Designing a nanobody against a bacterial nucleotidyltransferase domain

A tryptophan on a short helix, a turn away from a proline and a leucine, is the landmark of this site. The target is a bacterial polymerase beta nucleotidyltransferase domain-containing protein, and the binder is a 116-residue nanobody.

Target: MVDKKIVAKVKFFIHKLEKSGLDISSAYFYGSCVSGNAKSHSDIDVAIISKGFTGDIAKDIKTILPALKEADSKIETVRFRPDDFRDENPLVWEIKNKGVRVF

Starting nanobody: EVQLVESGGGLVQAGGSLRLSCAASGSISGVRMMGWYRQAPGKQRVVVASIRPDGSTLYSNSVKGRFTISRDNAKNTVYLQMNSLKPEDTAVYYCWLMDSKQLFYWGQGTQVTVSS

The predicted pose of the binder on its target:
Amino acid sequence: MVDKKIVAKVKFFIHKLEKSGLDISSAYFYGSCVSGNAKSHSDIDVAIISKGFTGDIAKDIKTILPALKEADSKIETVRFRPDDFRDENPLVWEIKNKGVRVF
Amino acid sequence: EVQLVESGGGLVQAGGSLRLSCAASGSISGVRMMGWYRQAPGKQRVVVASIRPDGSTLYSNSVKGRFTISRDNAKNTVYLQMNSLKPEDTAVYYCWLMDSKQLFYWGQGTQVTVSS
């Protein structure tokens, strides 16, 4: 179960992204915050699925950067187009099996 | 720049066991995950198992209880112990690694053939 303070931080981030015009299909916590191994200094791993992403890491980071700066610098994102959110990708597979949906 | 070399594949009868090894070398920017996937001829590749540096693991439902993934962090080596093998486990098994920058690397694969 993900810490309520972390959930609130990520929900704020996601709402800022939506406010900026990004069409978000879904979002998930994954990694250490869902495995119970998170520490106070650990990154908050969030997967974001949106048709608004291009699949180019640099461009897609630039798209989310303003909202990220307003939220929490410990939020680490991975971004997927819906077509790329498939089990052949080992990270997607982990997210679908262990992740916790936040959006 | 990152190289992954798999070994340990082969031909085995159903019910048998094999142990796969995968050694990573080169300029690795930290390891976030390692694991295995497999691909049977003409089919999509599927993830078999993953392991993180903290030792946490995840298995596909088709191999739970039969396969065990483990790692030696000092050598950047991951292993897959495959027990109670079935003909449907026949595939090329590939090691994969995700680094700290979320880049994926794949090996050349090792063939596992399980005869009935």
């Amino acid at each position: 179960m993900v810490d309520k303070k972390i959930v609130a931080k990520v929900k704020f981030f996601i709402h800022k992204l939506e406010k900026s015009g990004l069409d978000i299909s879904s979002a998930y916590f994954y990694g250490s915050c869902v495995s119970g191994n998170a520490k106070s200094h650990s990154d908050i791993d969030v997967a974001i699925i949106s048709k608004g992403f291009t699949g180019d890491i640099a461009k897609d980071i630039k798209t989310i950067l303003p909202a990220l700066k307003e939220a929490d610098s410990k939020i680490e994102t991975v971004r997927f187009r819906p077509d790329d959110f498939r089990d052949e990708n080992p990270l997607v597979w982990e997210i679908k099996n262990k992740g916790v949906r936040v959006f | 720049e990152v190289q992954l070399v798999e070994s340990g594949g082969g031909l085995v009868q159903a019910g048998g066991s094999l142990r796969l090894s995968c050694a990573a070398s080169g300029s690795i920017s930290g390891v976030r995950m390692m694991g295995w996937y497999r691909q049977a001829p003409g089919k999509q590749r599927v993830v078999v198992a993953s392991i993180r540096p903290d030792g946490s693991t995840l298995y596909s439902n088709s191999v739970k209880g039969r396969f065990t993934i483990s790692r030696d962090n000092a050598k950047n080596t991951v292993y897959l112990q495959m027990n109670s093998l079935k003909p449907e486990d026949t595939a090329v098994y590939y090691c994969w690694l995700m680094d700290s920058k979320q880049l994926f690397y794949w090996g050349q694969g090792t063939q596992v053939t399980v005869s009935s």

All structures and effects on binding are computed estimates that no experiment has tested. Numbering is sequential along each chain and follows no antibody scheme.

The tryptophan is target W93, and its helix also carries P90, L91, E94, N97 and K98. The nanobody faces this helix with CDR2, CDR3 and part of its framework, while CDR1 reaches target L91 and D45. Each candidate is made from the best design so far, called the baseline, and compared with it.

1. R32W, in CDR1, ranks lower than the starting design. The arginine forms a salt bridge with target D45, whereas the tryptophan candidate cannot be placed reliably on the target. The edit both removes a charge and adds a bulky ring, so the cause is unresolved.

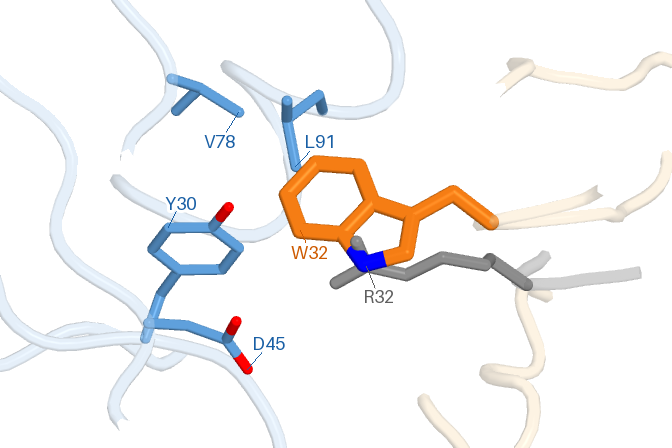
R32W near target Y30, D45, V78 and L91, with the old side chain gray, the new one orange and target residues blue. Only one of the repeated predictions is pictured each time, with dashes for its possible hydrogen bonds; some don't hold up in repeat predictions, and the text doesn't count them.

2. With R32E and F104W together, predicted affinity is about the same. Binder E32 gives up the salt bridge and finds no stable partner, while W104 in CDR3 rests against target P90 and L91 as the phenylalanine does. Unless the edits offset each other, the bridge is dispensable, which points to tryptophan itself as the trouble in candidate 1. The baseline is unchanged.

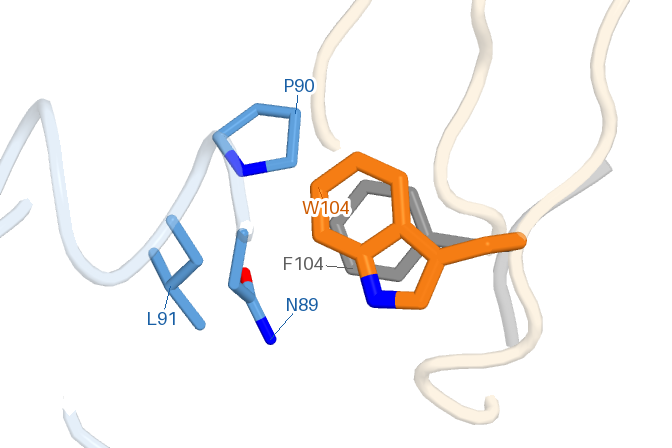
F104W beside target N89, P90 and L91.

3. D54A and L58Y, both in CDR2, give a candidate that ranks lower. In the baseline, binder D54 hydrogen-bonds to target N37, and binder L58 nestles among target W93, E94, N97 and K98. Alanine cannot make that bond and tyrosine needs more room, but the modeled placement is too uncertain to show which matters.

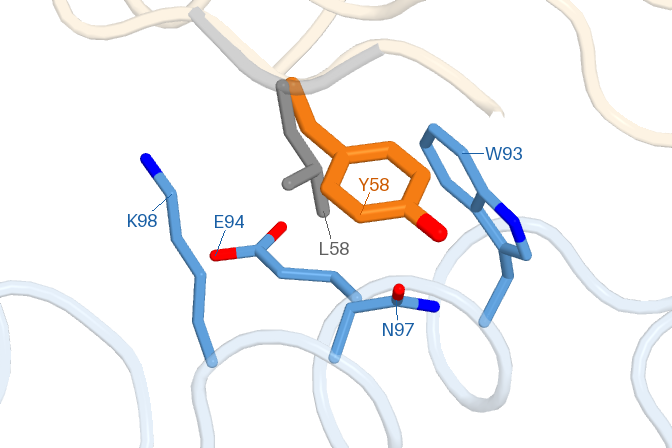
L58Y among target W93, E94, N97 and K98, with the variant superimposed on the earlier pose.

4. For L58Y alone, predicted affinity is lower, and the binder's position is again uncertain. This edit therefore does harm even with binder D54 intact. Leucine lies against the ring of target W93 and its neighbors on the helix, a space that may not accommodate a long, flat side chain.

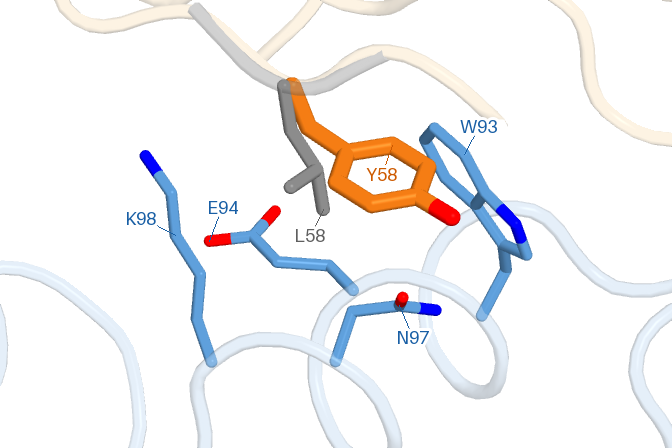
L58Y alone, overlaid on the earlier pose beside target W93, E94, N97 and K98.

5. L58K ranks lower. No dependable complex emerges, although lysine could in principle pair with target E94. It would also bring positive charge near target K98, and its flexible chain is probably a poor substitute for leucine's compact, branched shape.

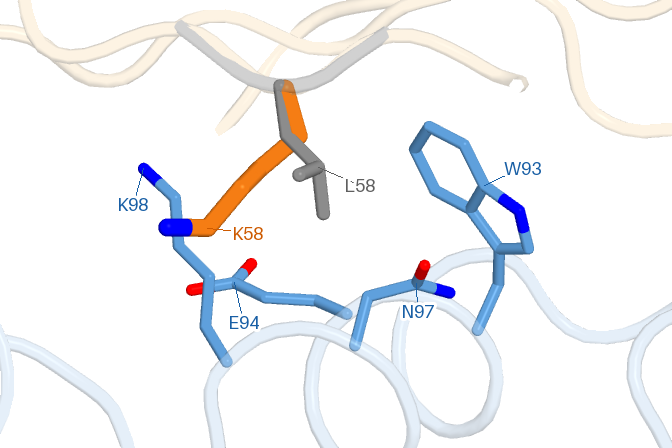
L58K near target W93, E94, N97 and K98, with the variant set onto the earlier pose.

6. Predicted affinity is higher with K101P, in CDR3. The lysine has no lasting contact, but proline sits against target V78 and L91, and neighboring binder Q102 now meets target I57. The nonpolar ring suits these aliphatic residues, and its restricted backbone may also steady the loop. This candidate becomes the baseline.

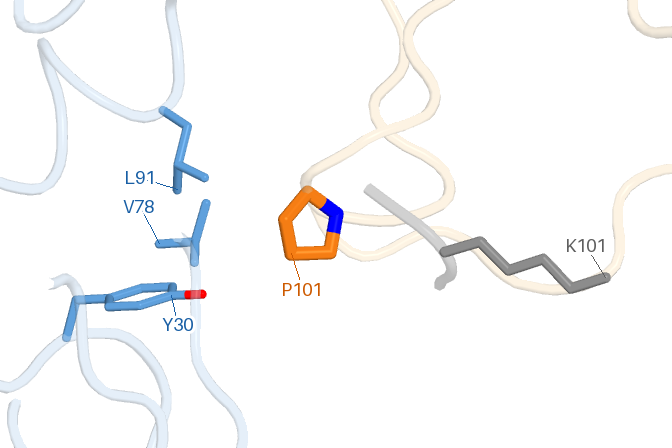
K101P near target Y30, V78 and L91, with the old binder superimposed on the new pose.

7. The combination of S50H, Y59I, P101Y and Q102V ranks far lower. In the baseline, binder S50 and Y59 only graze target W93, while binder P101 and Q102 reach the nonpolar patch of target V78, L91 and I57. The candidate has no trustworthy pose. Losing the proline is a plausible cost, but the edits cannot be separated.

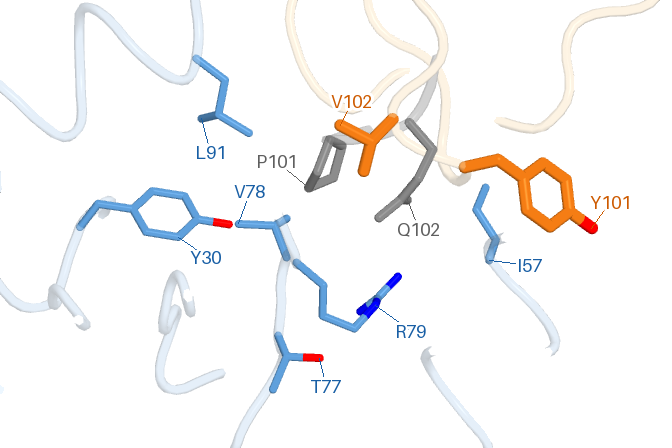
Q102V and P101Y with target Y30, I57, T77, V78, R79 and L91.

8. W96I, in CDR3, leaves predicted affinity lower. Isoleucine still touches target P90, and binder Y37 gains contacts with target E88, P90 and the backbone of D87. However, binder M33 leaves target E94, binder V47 leaves target P90, and binder T57 loses its backbone hydrogen bond to target K98. The large tryptophan seems to set how the whole nanobody sits on the helix.

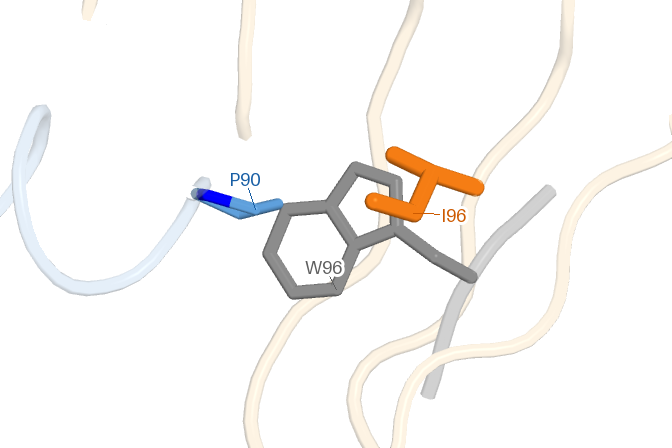
W96I beside target P90.

9. Taken together, S50A, S56N, L58M and F104W rank lower. Binder S50 and S56 only brush target W93 and K98, respectively, while binder L58 lies on the helix and F104 on target P90. The new contacts cannot be read with confidence. Methionine keeps position 58 hydrophobic but lacks leucine's branching, which makes it one suspect among several.

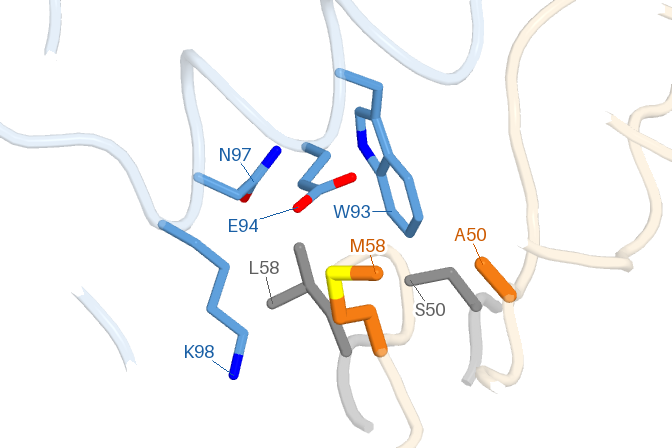
L58M and S50A near target W93, E94, N97 and K98.

10. Predicted affinity is lower for R52Y, Y59E, P101V and F104K combined. Tyrosine cannot keep binder R52's salt bridge to target E94. The other edits replace the rings that meet target W93 (lightly), V78, L91 and P90. With no convincing placement for the candidate, no single edit can be blamed.

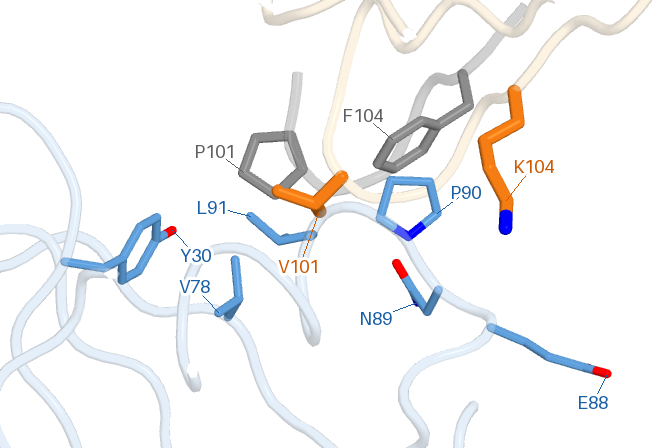
P101V and F104K with target Y30, V78, E88, N89, P90 and L91.

11. F104R ranks about level with the baseline. Phenylalanine lies against target P90, whereas arginine only skims target N89 and P90. Meanwhile binder M98 picks up target P90, and binder Y37 hydrogen-bonds to the backbone of target E88. These gains may offset the loss, so an aromatic ring at 104 appears optional. The edit is not kept.

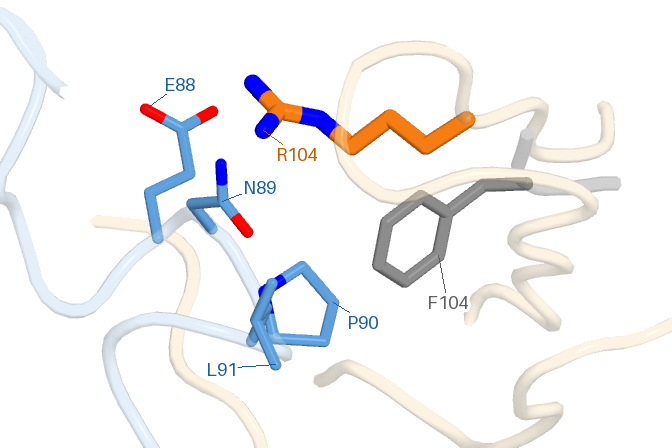
F104R beside target E88, N89, P90 and L91.

12. With D54E, L58P, Y59T and F104Y, predicted affinity is far lower. The edits disturb the binder's contacts with target N37, the W93 helix and P90, and no credible pose remains. Proline at 58 would remove leucine's reach and could distort the backbone next to binder T57, which bonds to target K98. Its share of the loss is unknown.

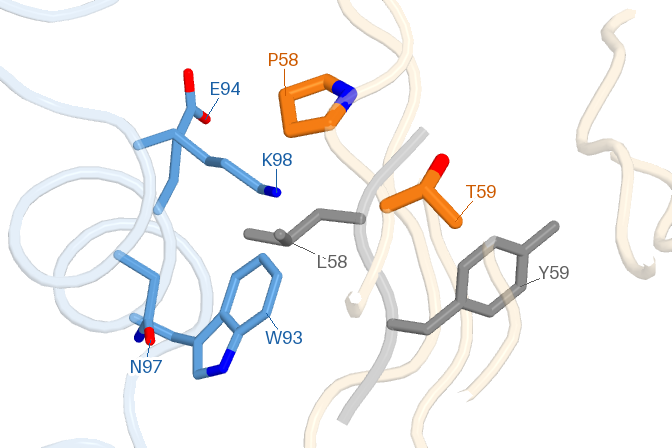
L58P and Y59T near target W93, E94, N97 and K98.

13. L58A paired with Y59L ranks far lower, and the complex is poorly defined. Alanine is too short to fill leucine's place against target W93, E94, N97 and K98. Binder Y59 has only slight contact with target W93, but it changes in every candidate so far that ranks far lower, so it may have a structural role.

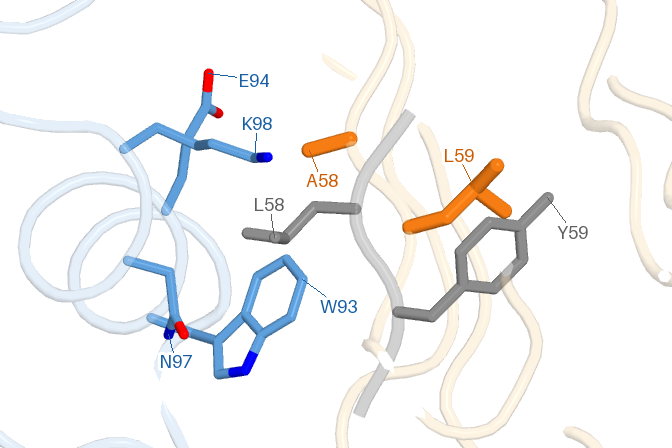
L58A and Y59L beside target W93, E94, N97 and K98.

14. P101S ranks lower. Serine gives up proline's contacts with target V78 and L91 and merely brushes target I57. Binder Q102 shifts from target I57 to V78, and binder R32 gains a hydrogen bond to target Y30, without making up the loss. As in candidate 6, a rigid, nonpolar residue appears to suit this position better than a polar one.

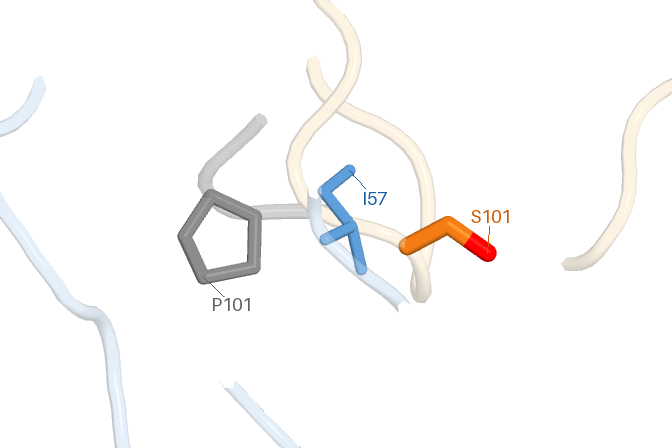
P101S near target I57, with the old binder overlaid on the new pose.

15. For S56D with Q102Y, predicted affinity is higher. Where binder S56 only grazes target K98, aspartate forms a salt bridge. Binder Y102 keeps glutamine's contact with target I57, adds target V78, and hydrogen-bonds to target R79, including its backbone. Tyrosine's ring and hydroxyl suit this mix of nonpolar and polar partners. Either edit or both may account for the gain, and both enter the baseline.

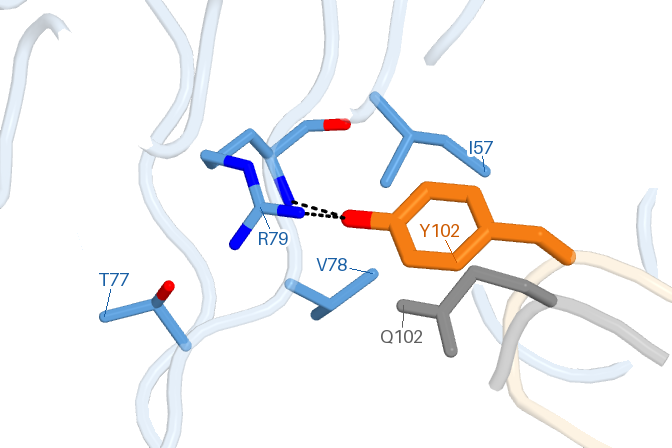
Q102Y with target I57, T77, V78 and R79.

16. R32L, D99E, L103T and F104L together rank higher. Binder positions 32, 99 and 103 have no persistent target contact before or after, and L104 takes over phenylalanine's place on target P90. Binder M33 gains target P90, and binder Y37 engages target E88. Yet binder D54 loses its bond to target N37, and binder Y102 loses target V78 and the R79 backbone. These mixed changes do not clearly explain the gain. All four edits are kept.

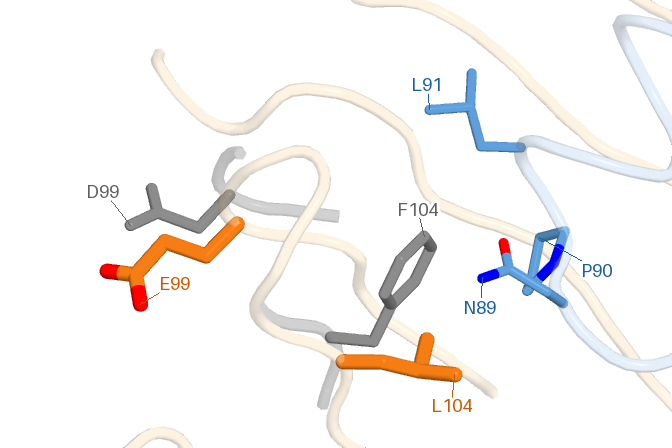
F104L and D99E near target N89, P90 and L91.

Candidate 16 is the best design overall, carrying R32L, S56D, D99E, K101P, Q102Y, L103T and F104L. Its predicted affinity is far higher than that of the starting design, and its interface is modeled with confidence.

Final nanobody: EVQLVESGGGLVQAGGSLRLSCAASGSISGVLMMGWYRQAPGKQRVVVASIRPDGDTLYSNSVKGRFTISRDNAKNTVYLQMNSLKPEDTAVYYCWLMESPYTLYWGQGTQVTVSS

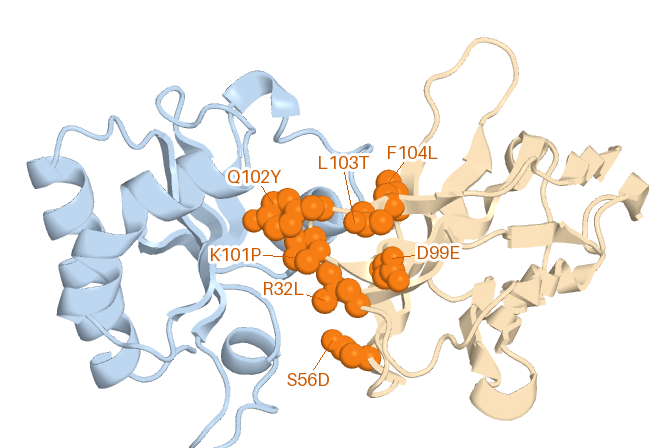
The final complex, with the target pale blue, the binder pale orange and side chains that differ from the start as orange spheres.

The predictions favor a binder that covers the W93 helix with well-fitted nonpolar side chains. Leucine at binder 58 lies against target W93 and its neighbors, and tryptophan at binder 96 meets target P90, supported by binder M33, V47 and M98. Proline at binder 101 extends this surface to target V78 and L91, and tyrosine at binder 102 reaches target I57 and R79.

Around this core, the favored design matches charges: binder R52 with target E94, binder D56 with target K98, and binder R45 with target E88. Binder T57 adds a backbone hydrogen bond to target K98, and binder Y37 bonds to the backbone of target E88. Binder position 104 appears permissive, and the starting contacts with target D45 and N37 seem expendable.

The predictions argue against replacing binder L58, shrinking binder W96 to isoleucine, placing lysine or serine at binder 101, or putting tryptophan at binder 32. They also suggest caution with binder Y59 and R52, although neither is edited alone.